Substitutions in an antibody Fv designed against archaeal ribosomal protein uL13

The target was the archaeal large ribosomal subunit protein uL13: MTEKIIIDAEGGVMGRIAAFAAKQALFGKEVVIVNCEHAAITGSPRRIIEGYQQKRGRGGTAQRGPYFPKSPERVMKRTVRGMLSHTQFRGRAAFKRVICYDAVPAEYQASKKTSMKREIKTKSINLARLSREL

The starting Fv, with VH and VL each numbered sequentially, was: VH: EVQLVESGGGLVQPGGSLRLSCAASGYTFDDYYLNWVRQAPGKGLEWVGDIDPDIDVTNYNQNFKDRFTISRDKSKNTAYLQMNSLRAEDTAVYYCAREVTIYGPLIYFDYWGQGTLVTVSS VL: DIQMTQSPSSLSASVGDRVTITCRASESISYDGNNYFNWFQQKPGKAPKLLIYSVSSLQSGVPSRFSGSGSGTDFTLTISSLQPEDFATYYCHQLGDGDSAFGQGTKVEIK

Predicted starting complex, target first:
Amino acid sequence: MTEKIIIDAEGGVMGRIAAFAAKQALFGKEVVIVNCEHAAITGSPRRIIEGYQQKRGRGGTAQRGPYFPKSPERVMKRTVRGMLSHTQFRGRAAFKRVICYDAVPAEYQASKKTSMKREIKTKSINLARLSREL
Amino acid sequence: EVQLVESGGGLVQPGGSLRLSCAASGYTFDDYYLNWVRQAPGKGLEWVGDIDPDIDVTNYNQNFKDRFTISRDKSKNTAYLQMNSLRAEDTAVYYCAREVTIYGPLIYFDYWGQGTLVTVSS
Amino acid sequence: DIQMTQSPSSLSASVGDRVTITCRASESISYDGNNYFNWFQQKPGKAPKLLIYSVSSLQSGVPSRFSGSGSGTDFTLTISSLQPEDFATYYCHQLGDGDSAFGQGTKVEIK
């Protein structure tokens, strides 16, 4: 029996959402994360942007290797990957159970969604803005 | 200081129901998963299930999935274990345990309550 | 389901002895060991207490005579010099296959 959870990432903290998704996927649940563009990273927007720009710059234009993603859904999915061991079968199987979307695709518009929205009282930046600065 | 206090245990007949409570204090309730673990007399530890108290999402040991329900009341910093259709083999000490912060990839139980005894007997 | 089997089920040892407890998972291999494997101590009449998390990391306040090691399906808890307060039952714990699972326990008795 495969249970499915649809997470609405709007107004939620990215690291919180990713850790939750990873744990549920390890328990065998299918996890869909929508509205990733509206998820937030807490902290100084300038430091966050600089940090991600640095990650993207490590590969350079002439260098071949893993490129750090730009789009909100890929940033979220990369964060989930960091919560799992992608070199182990169980971690790879769990990672495959997680699907991320920038917005809400048509097939999930009417679906019941779990909100992870949280009042963020500190500085933050959402993934849409981060993506534009990368 | 982190404290977890279980209550609601007692004697119940087979087929009966019982609700256990776990009152949490000394930390931000919404930031840590809460787990139920039981121990039958003279036996080992058995995980029952957990709850993310922020968003009310649960996971269960498959052996209990149809009979036990975990819930919480954020305003009281309290989690509950609703046990239905109780059997003699459900006789155990029931512990609640705090799982590490929901912001990281690590999964272990750093604080435990002292347990509440449930006895299922005619 | 992943089953965790501890060996031995019980042992009796003297103060100062080196004690080794093993835990074996019934299914290889999809283990993310650094994040999900732990050891607990339980003294009679008390709740369990975390000793070691992530295979080998000592919890705060745990004496350095305790150590953990292992990988894959085989894990070991070692007490380098047994003390009278180490009389307890020890449990391994792992997140496994849609479940959170404990070993059956190893009872350590002081001679």
């Amino acid at each position: 029996m495969t249970e499915k959870i649809i997470i609405d990432a709007e107004g939620g903290v990215m690291g919180r959402i990713a850790a939750f998704a990873a744990k549920q996927a390890l328990f065998g649940k299918e996890v869909v994360i929508v509205n990733c563009e509206h998820a937030a990273i807490t902290g100084s927007p300038r430091r966050i942007i600089e940090g991600y720009q640095q990650k993207r710059g490590r590969g350079g234009t002439a260098q071949r290797g893993p490129y750090f993603p730009k789009s909100p859904e890929r940033v979220m999915k990369r964060t989930v990957r960091g919560m799992l061991s992608h070199t182990q079968f169980r971690g790879r199987a769990a990672f495959k159970r997680v699907i991320c979307y920038d917005a809400v695709p048509a097939e999930y518009q009417a679906s019941k969604k779990t909100s992870m929205k949280r009042e963020i009282k500190t500085k933050s930046i959402n993934l849409a803005r981060l993506s534009r600065e990368l | 200081e982190v404290q977890l206090v279980e209550s609601g245990g007692g004697l119940v007949q087979p087929g009966g129901s019982l609700r256990l409570s776990c009152a949490a204090s000394g930390y931000t309730f919404d930031d840590y998963y809460l787990n139920w673990v039981r121990q039958a007399p003279g036996k080992g530890l058995e995980w029952v299930g957990d709850i993310d108290p922020d968003i009310d999402v649960t996971n269960y040991n498959q052996n209990f999935k149809d009979r036990f329900t975990i819930s919480r009341d954020k305003s009281k910093n309290t989690a509950y274990l609703q046990m239905n259709s109780l059997r003699a083999e459900d006789t155990a000490v029931y512990y609640c345990a705090r799982e590490v912060t929901i912001y990281g990839p690590l999964i272990y139980f750093d604080y435990w309550g002292q347990g509440t005894l449930v006895t299922v007997s005619s | 389901d992943i089953q965790m089997t501890q060996s031995p089920s019980s042992l009796s040892a003297s103060v100062g002895d080196r004690v080794t407890i093993t835990c074996r998972a019934s299914e290889s291999i999809s283990y993310d060991g650094n994040n999900y494997f732990n050891w607990f101590q339980q003294k009679p009449g008390k709740a369990p207490k975390l000793l070691i998390y992530s295979v080998s990391s000592l919890q705060s306040g745990v004496p350095s005579r305790f150590s953990g090691s292992g990988s894959g399906t085989d894990f070991t808890l070692t007490i380098s010099s047994l003390q009278p307060e180490d009389f307890a039952t020890y449990y391994c714990h792992q997140l496994g296959d849609g479940d959170s699972a404990f070993g059956q326990g190893t009872k350590v008795e002081i001679k």

Every structure and binding outcome described here was a computed prediction, not a measurement.

Introducing VL I29V into the starting Fv, the first template, was predicted to weaken binding. This CDR-L1 isoleucine had no stable contact with the target, and the variant could not be placed reliably, so contacts did not explain the loss. The isoleucine was retained.

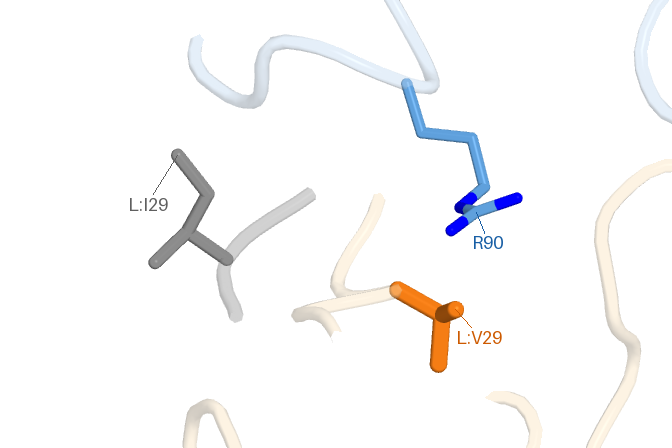
VL I29V is overlaid on the earlier pose near target R90, with the old side chain in gray, the new one in orange and the target in blue. These views use one predicted model apiece and draw its polar contacts as dashes; the description keeps to bonds found in a majority of the models.

For VH Y33P in CDR-H1, the prediction was improved binding. The tyrosine had rested against target K23, which proline only grazed, and the pose shifted. VH V57, Y103 and P105 gained packing against target I5, M83 and L26, respectively, while some contacts with target R16 and K23 were lost. The benefit may therefore have come from settling onto hydrophobic surface elsewhere. This variant became the template.

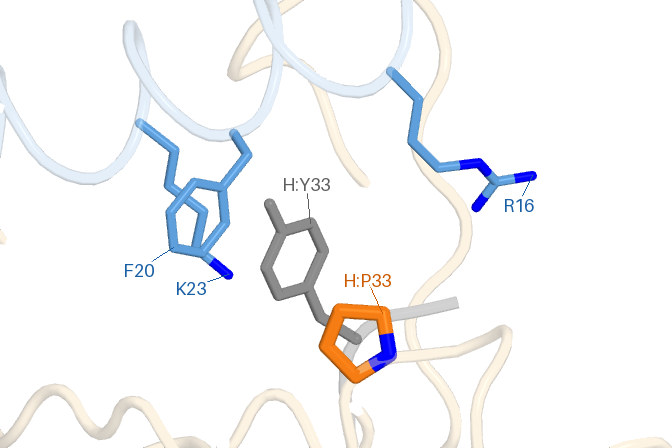
VH Y33P is shown with target R16, F20 and K23.

VH I55A/E99D/Y103G/P105T was predicted to reduce affinity relative to the template. In CDR-H3, glycine and threonine gave up the packing on target M83 and L26, although VH D99 kept the salt bridge to target K23. In CDR-H2, A55 still met target F20 within a shifted pose. Reduced hydrophobic coverage was a plausible cause, but no single substitution could be blamed, and none was kept.

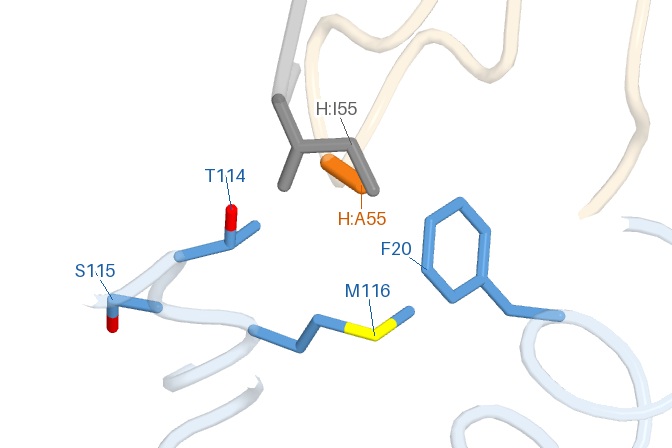
VH I55A is shown with target F20, T114, S115 and M116.

Applied to the template, VH I55M favored modelled binding. Methionine preserved the isoleucine's contacts with target F20 and T114 and also reached M116, suggesting that a longer, flexible nonpolar side chain suited this patch. Elsewhere, VH V57 gained contact with target K29 and VL G98 formed a main-chain hydrogen bond with target L26, while some CDR-H3 packing lapsed. The substitution was carried forward.

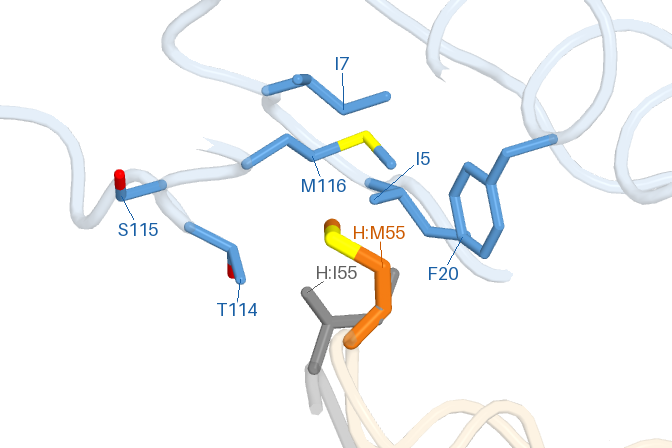
VH I55M is shown with target I5, I7, F20, T114, S115 and M116.

The combination of VH N59H/T101D and VL G98R reduced predicted affinity. In the template, VH N59 in CDR-H2 had hydrogen-bonded to target Q24 and K29 and lain against F27. The variant adopted a different pose, with VH H59 at target H86 and Q88 and the backbone of VH D101 bonded to target K96. VL R98 lacked the glycine's bond to target L26. The new contacts apparently did not compensate for the old ones, and the template stood.

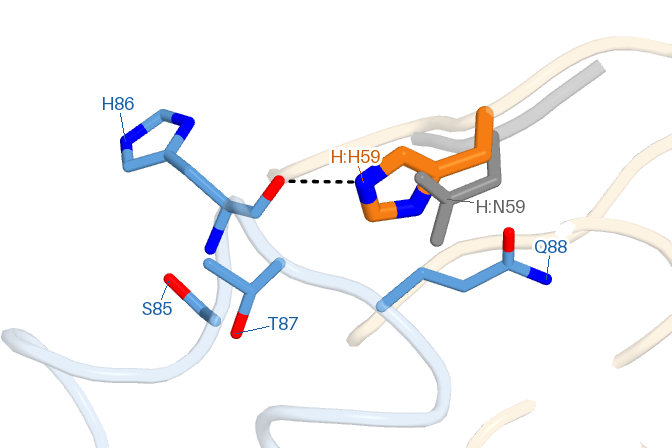
VH N59H is shown with target S85, H86, T87 and Q88, with the earlier binder overlaid on the new pose.

With VH N59G introduced, binding was expected to weaken sharply. Glycine had no side chain to engage target Q24, K29 or F27, and no reliable pose emerged. Together with the preceding variant, this suggested that the asparagine's amide helped hold the Fv in register. VH N59 was retained.

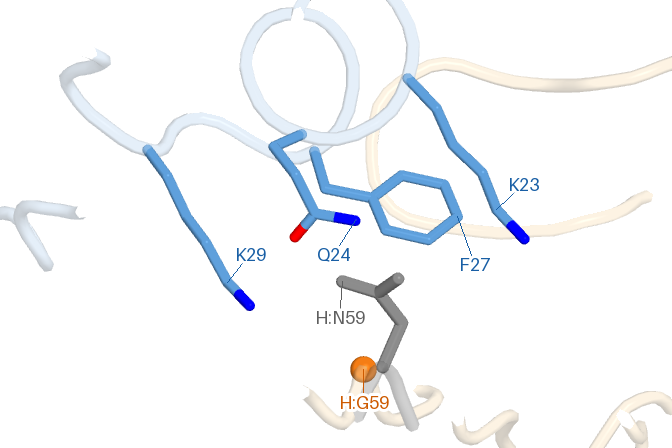
VH N59G is shown with target K23, Q24, F27 and K29.

For VH D31N/T58Q with VL E27Y, the prediction was stronger binding. VH N31 in CDR-H1 lost the aspartate's salt bridges to target R16 and R118, while VH Q58 kept a backbone hydrogen bond to target K29. In CDR-L1, Y27 lay against target R90 without the glutamate's salt bridge. VH Y103 and P105 regained packing on target M83 and L26. Better packing may have outweighed the lost charge pairs, though the individual effects were not separated. All three substitutions entered the template.

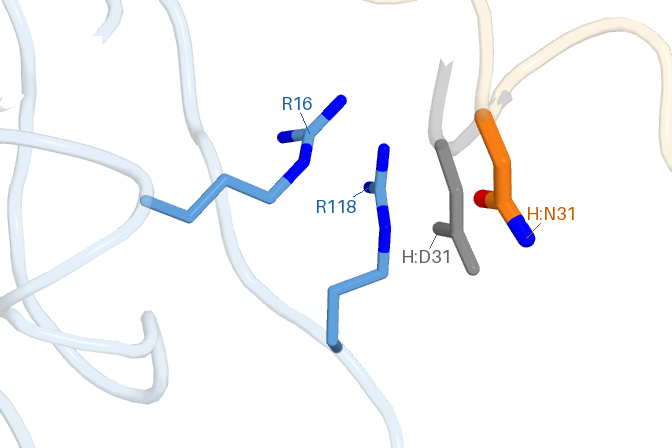
VH D31N is shown with target R16 and R118.

Compared with the template, VH D30Y was predicted to leave affinity about the same. The CDR-H1 aspartate had only skimmed target R118, whereas tyrosine lay against it. This added contact brought no evident benefit, and the variant was set aside.

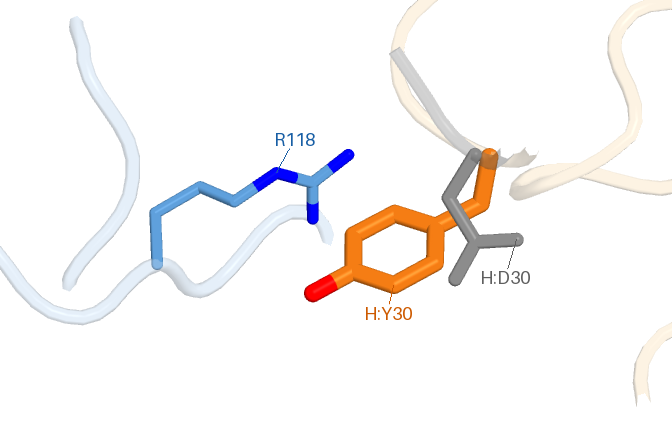
VH D30Y is shown with target R118.

Applied together, VH D30Y/Y103R and VL S28Q/D32G favored predicted binding. VH R103 in CDR-H3 maintained packing on target M83 and added a hydrogen bond to the backbone of G82, consistent with arginine's aliphatic stem and hydrogen-donating tip. VH Y30 again met target R118. In CDR-L1, Q28 remained at the fringe of target Q88, and G32 came lightly against target G82, M83 and L84. Since VH D30Y alone had been neutral, the gain probably required at least one of the other substitutions. This variant became the template.

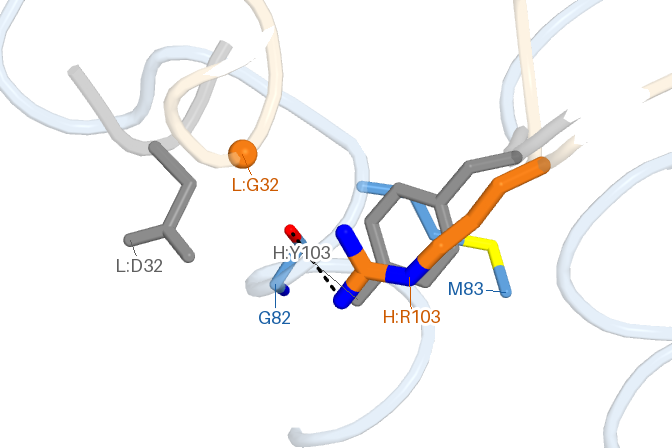
VH Y103R and VL D32G are shown with target G82 and M83.

The VL D99N substitution was neutral with respect to computed affinity. Both side chains at this CDR-L3 position made only glancing contact with target F27, so the charge appeared dispensable. A salt bridge formed between VH D54 and target R16 without a net advantage, and the template was unchanged.

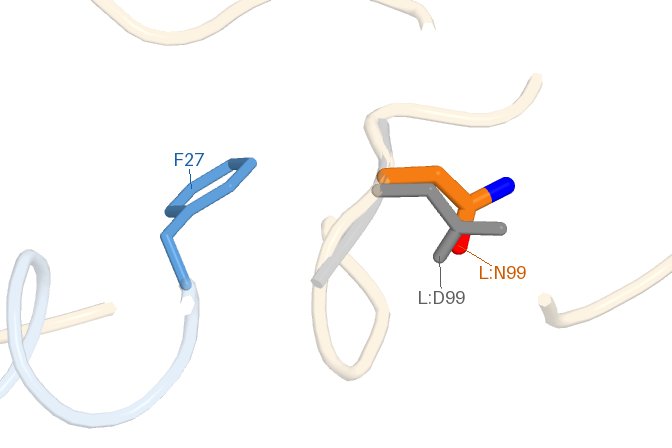
VL D99N is shown with target F27.

Introducing VH P33Q/G104E with VL Y31I was predicted to weaken binding greatly. VH Q33 gained a hydrogen bond to target K23, VH E104 remained marginal to target A19 and M83, and VL I31 still contacted target L26. However, VH R103 and P105 lost their packing on target M83 and L26, respectively. Replacing the glycine between them may have distorted CDR-H3, although that substitution was not tested alone. The variant was discarded.

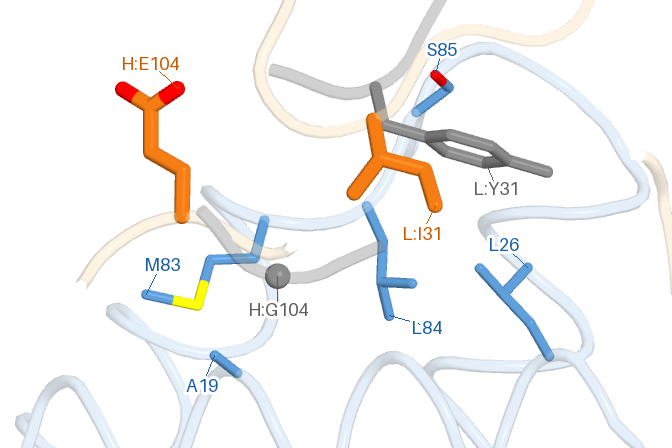
VL Y31I and VH G104E are shown with target A19, L26, M83, L84 and S85.

For VH D54M/V57P with VL D97N, the prediction was much weaker binding. VH M54 exchanged a salt bridge with target R118 for packing on M116. VH P57 kept the valine's contacts with target I5, F20 and Q24 but lost K29, while VL N97 stayed against target R90. The missing charge pair or a proline constraint on CDR-H2 could have contributed. None of the substitutions was adopted.

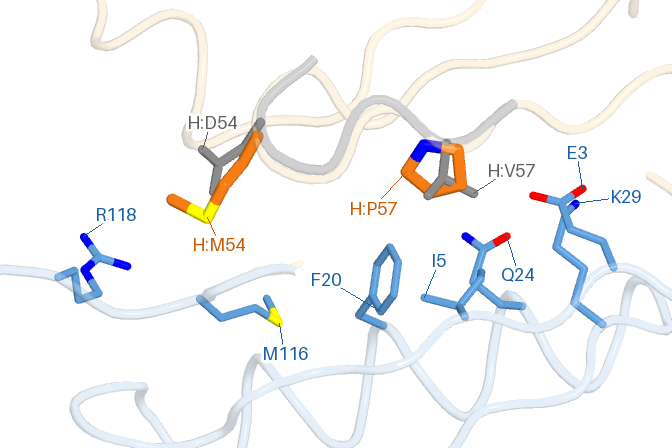
VH V57P and D54M are shown with target E3, I5, F20, Q24, K29, M116 and R118.

Relative to the template, VH D52L was predicted to reduce affinity markedly. Leucine contacted target F20 as aspartate had, but VH V57 came away from target I5, Q24 and K29. The bulkier nonpolar residue may have disturbed the seating of CDR-H2 despite facing an aromatic partner. The aspartate was kept.

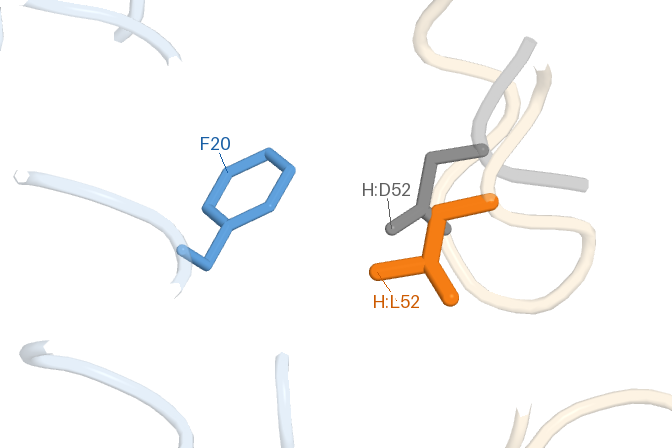
VH D52L is shown with target F20.

On the same template, VL Y27Q disfavored modelled binding. Glutamine scarcely reached target R90, against which the tyrosine had lain, suggesting that the broad aromatic ring was the better partner for arginine. VH R103 also lost its packing on target M83, although VH I107 gained contact with target K23. The variant was not carried forward.

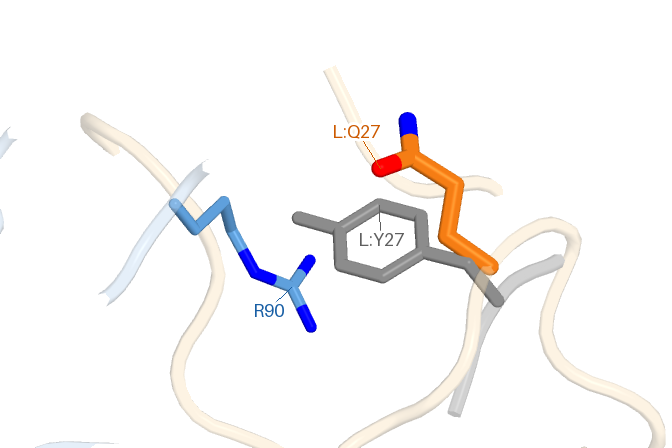
VL Y27Q is shown with target R90.

The VL Y27K substitution lowered predicted affinity. Lysine maintained packing on target R90 but brought two positive charges close together, probably at a cost. VH R103 again lost its packing on target M83, while VH P105 gained contact with target K23. The tyrosine remained.

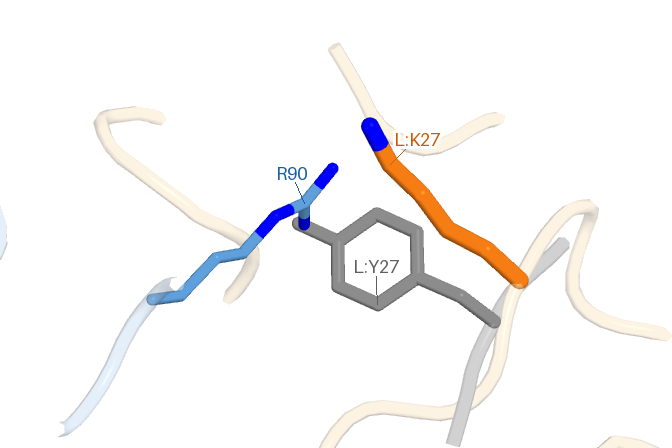
VL Y27K is shown with target R90.

With VL Y36E introduced, binding was expected to stay about the same. This CDR-L1 tyrosine had contacted target L26 and M83 in the starting Fv, but in the current template neither it nor glutamate engaged the target consistently, which probably explained the tolerance. A new backbone hydrogen bond from VL Q28 to target R90 made no evident difference, and the template was kept.

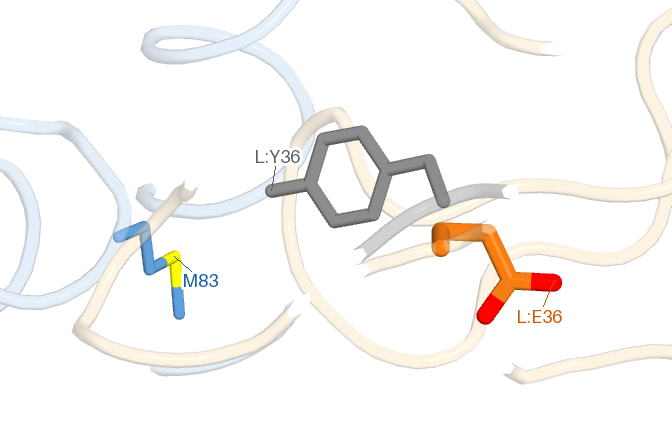
VL Y36E is shown with target M83.

The best design overall carried VH D30Y/D31N/Y33P/I55M/T58Q/Y103R and VL E27Y/S28Q/D32G. It was predicted to bind far better than the starting Fv, with a confidently modelled interface. Its sequence was: VH: EVQLVESGGGLVQPGGSLRLSCAASGYTFYNYPLNWVRQAPGKGLEWVGDIDPDMDVQNYNQNFKDRFTISRDKSKNTAYLQMNSLRAEDTAVYYCAREVTIRGPLIYFDYWGQGTLVTVSS VL: DIQMTQSPSSLSASVGDRVTITCRASYQISYGGNNYFNWFQQKPGKAPKLLIYSVSSLQSGVPSRFSGSGSGTDFTLTISSLQPEDFATYYCHQLGDGDSAFGQGTKVEIK

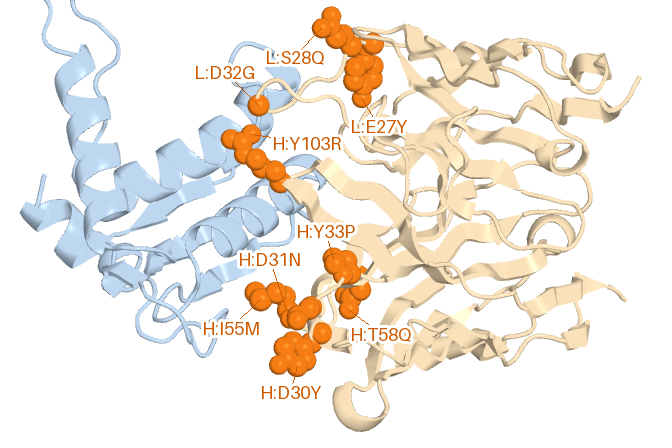
The final complex is shown with the target in pale blue, the binder in pale orange and the side chains that differ from the start as orange spheres.

Taken together, the predictions favored an interface built around CDR-H2, with a long nonpolar side chain at VH 55 against target F20, T114 and M116, aspartate at VH 52, and asparagine at VH 59 bonding to target Q24 and K29. The favored design also kept VH V57 against target I5 and F20, and acidic residues opposite basic ones: VH D50 and E99 at target K23, and VH D54 at target R118. Hydrophobic side chains covered target F27 (VH W47 and VL L95) and L26 (VH P105 and VL Y31). Proline was preferred to tyrosine at VH 33, and tyrosine to glutamine or lysine at VL 27 beside target R90. Arginine at VH 103, facing target G82 and M83, was supported only as part of a combination.

The predictions argued against removing the VH N59 side chain, placing leucine at VH 52, shortening VL I29 or setting a positive charge at VL 27. Combinations that stripped CDR-H3 of its hydrophobic contacts, or replaced VH D54 and V57 together, also fared poorly. Single changes at VH 30, VL 36 and VL 99 had little predicted effect.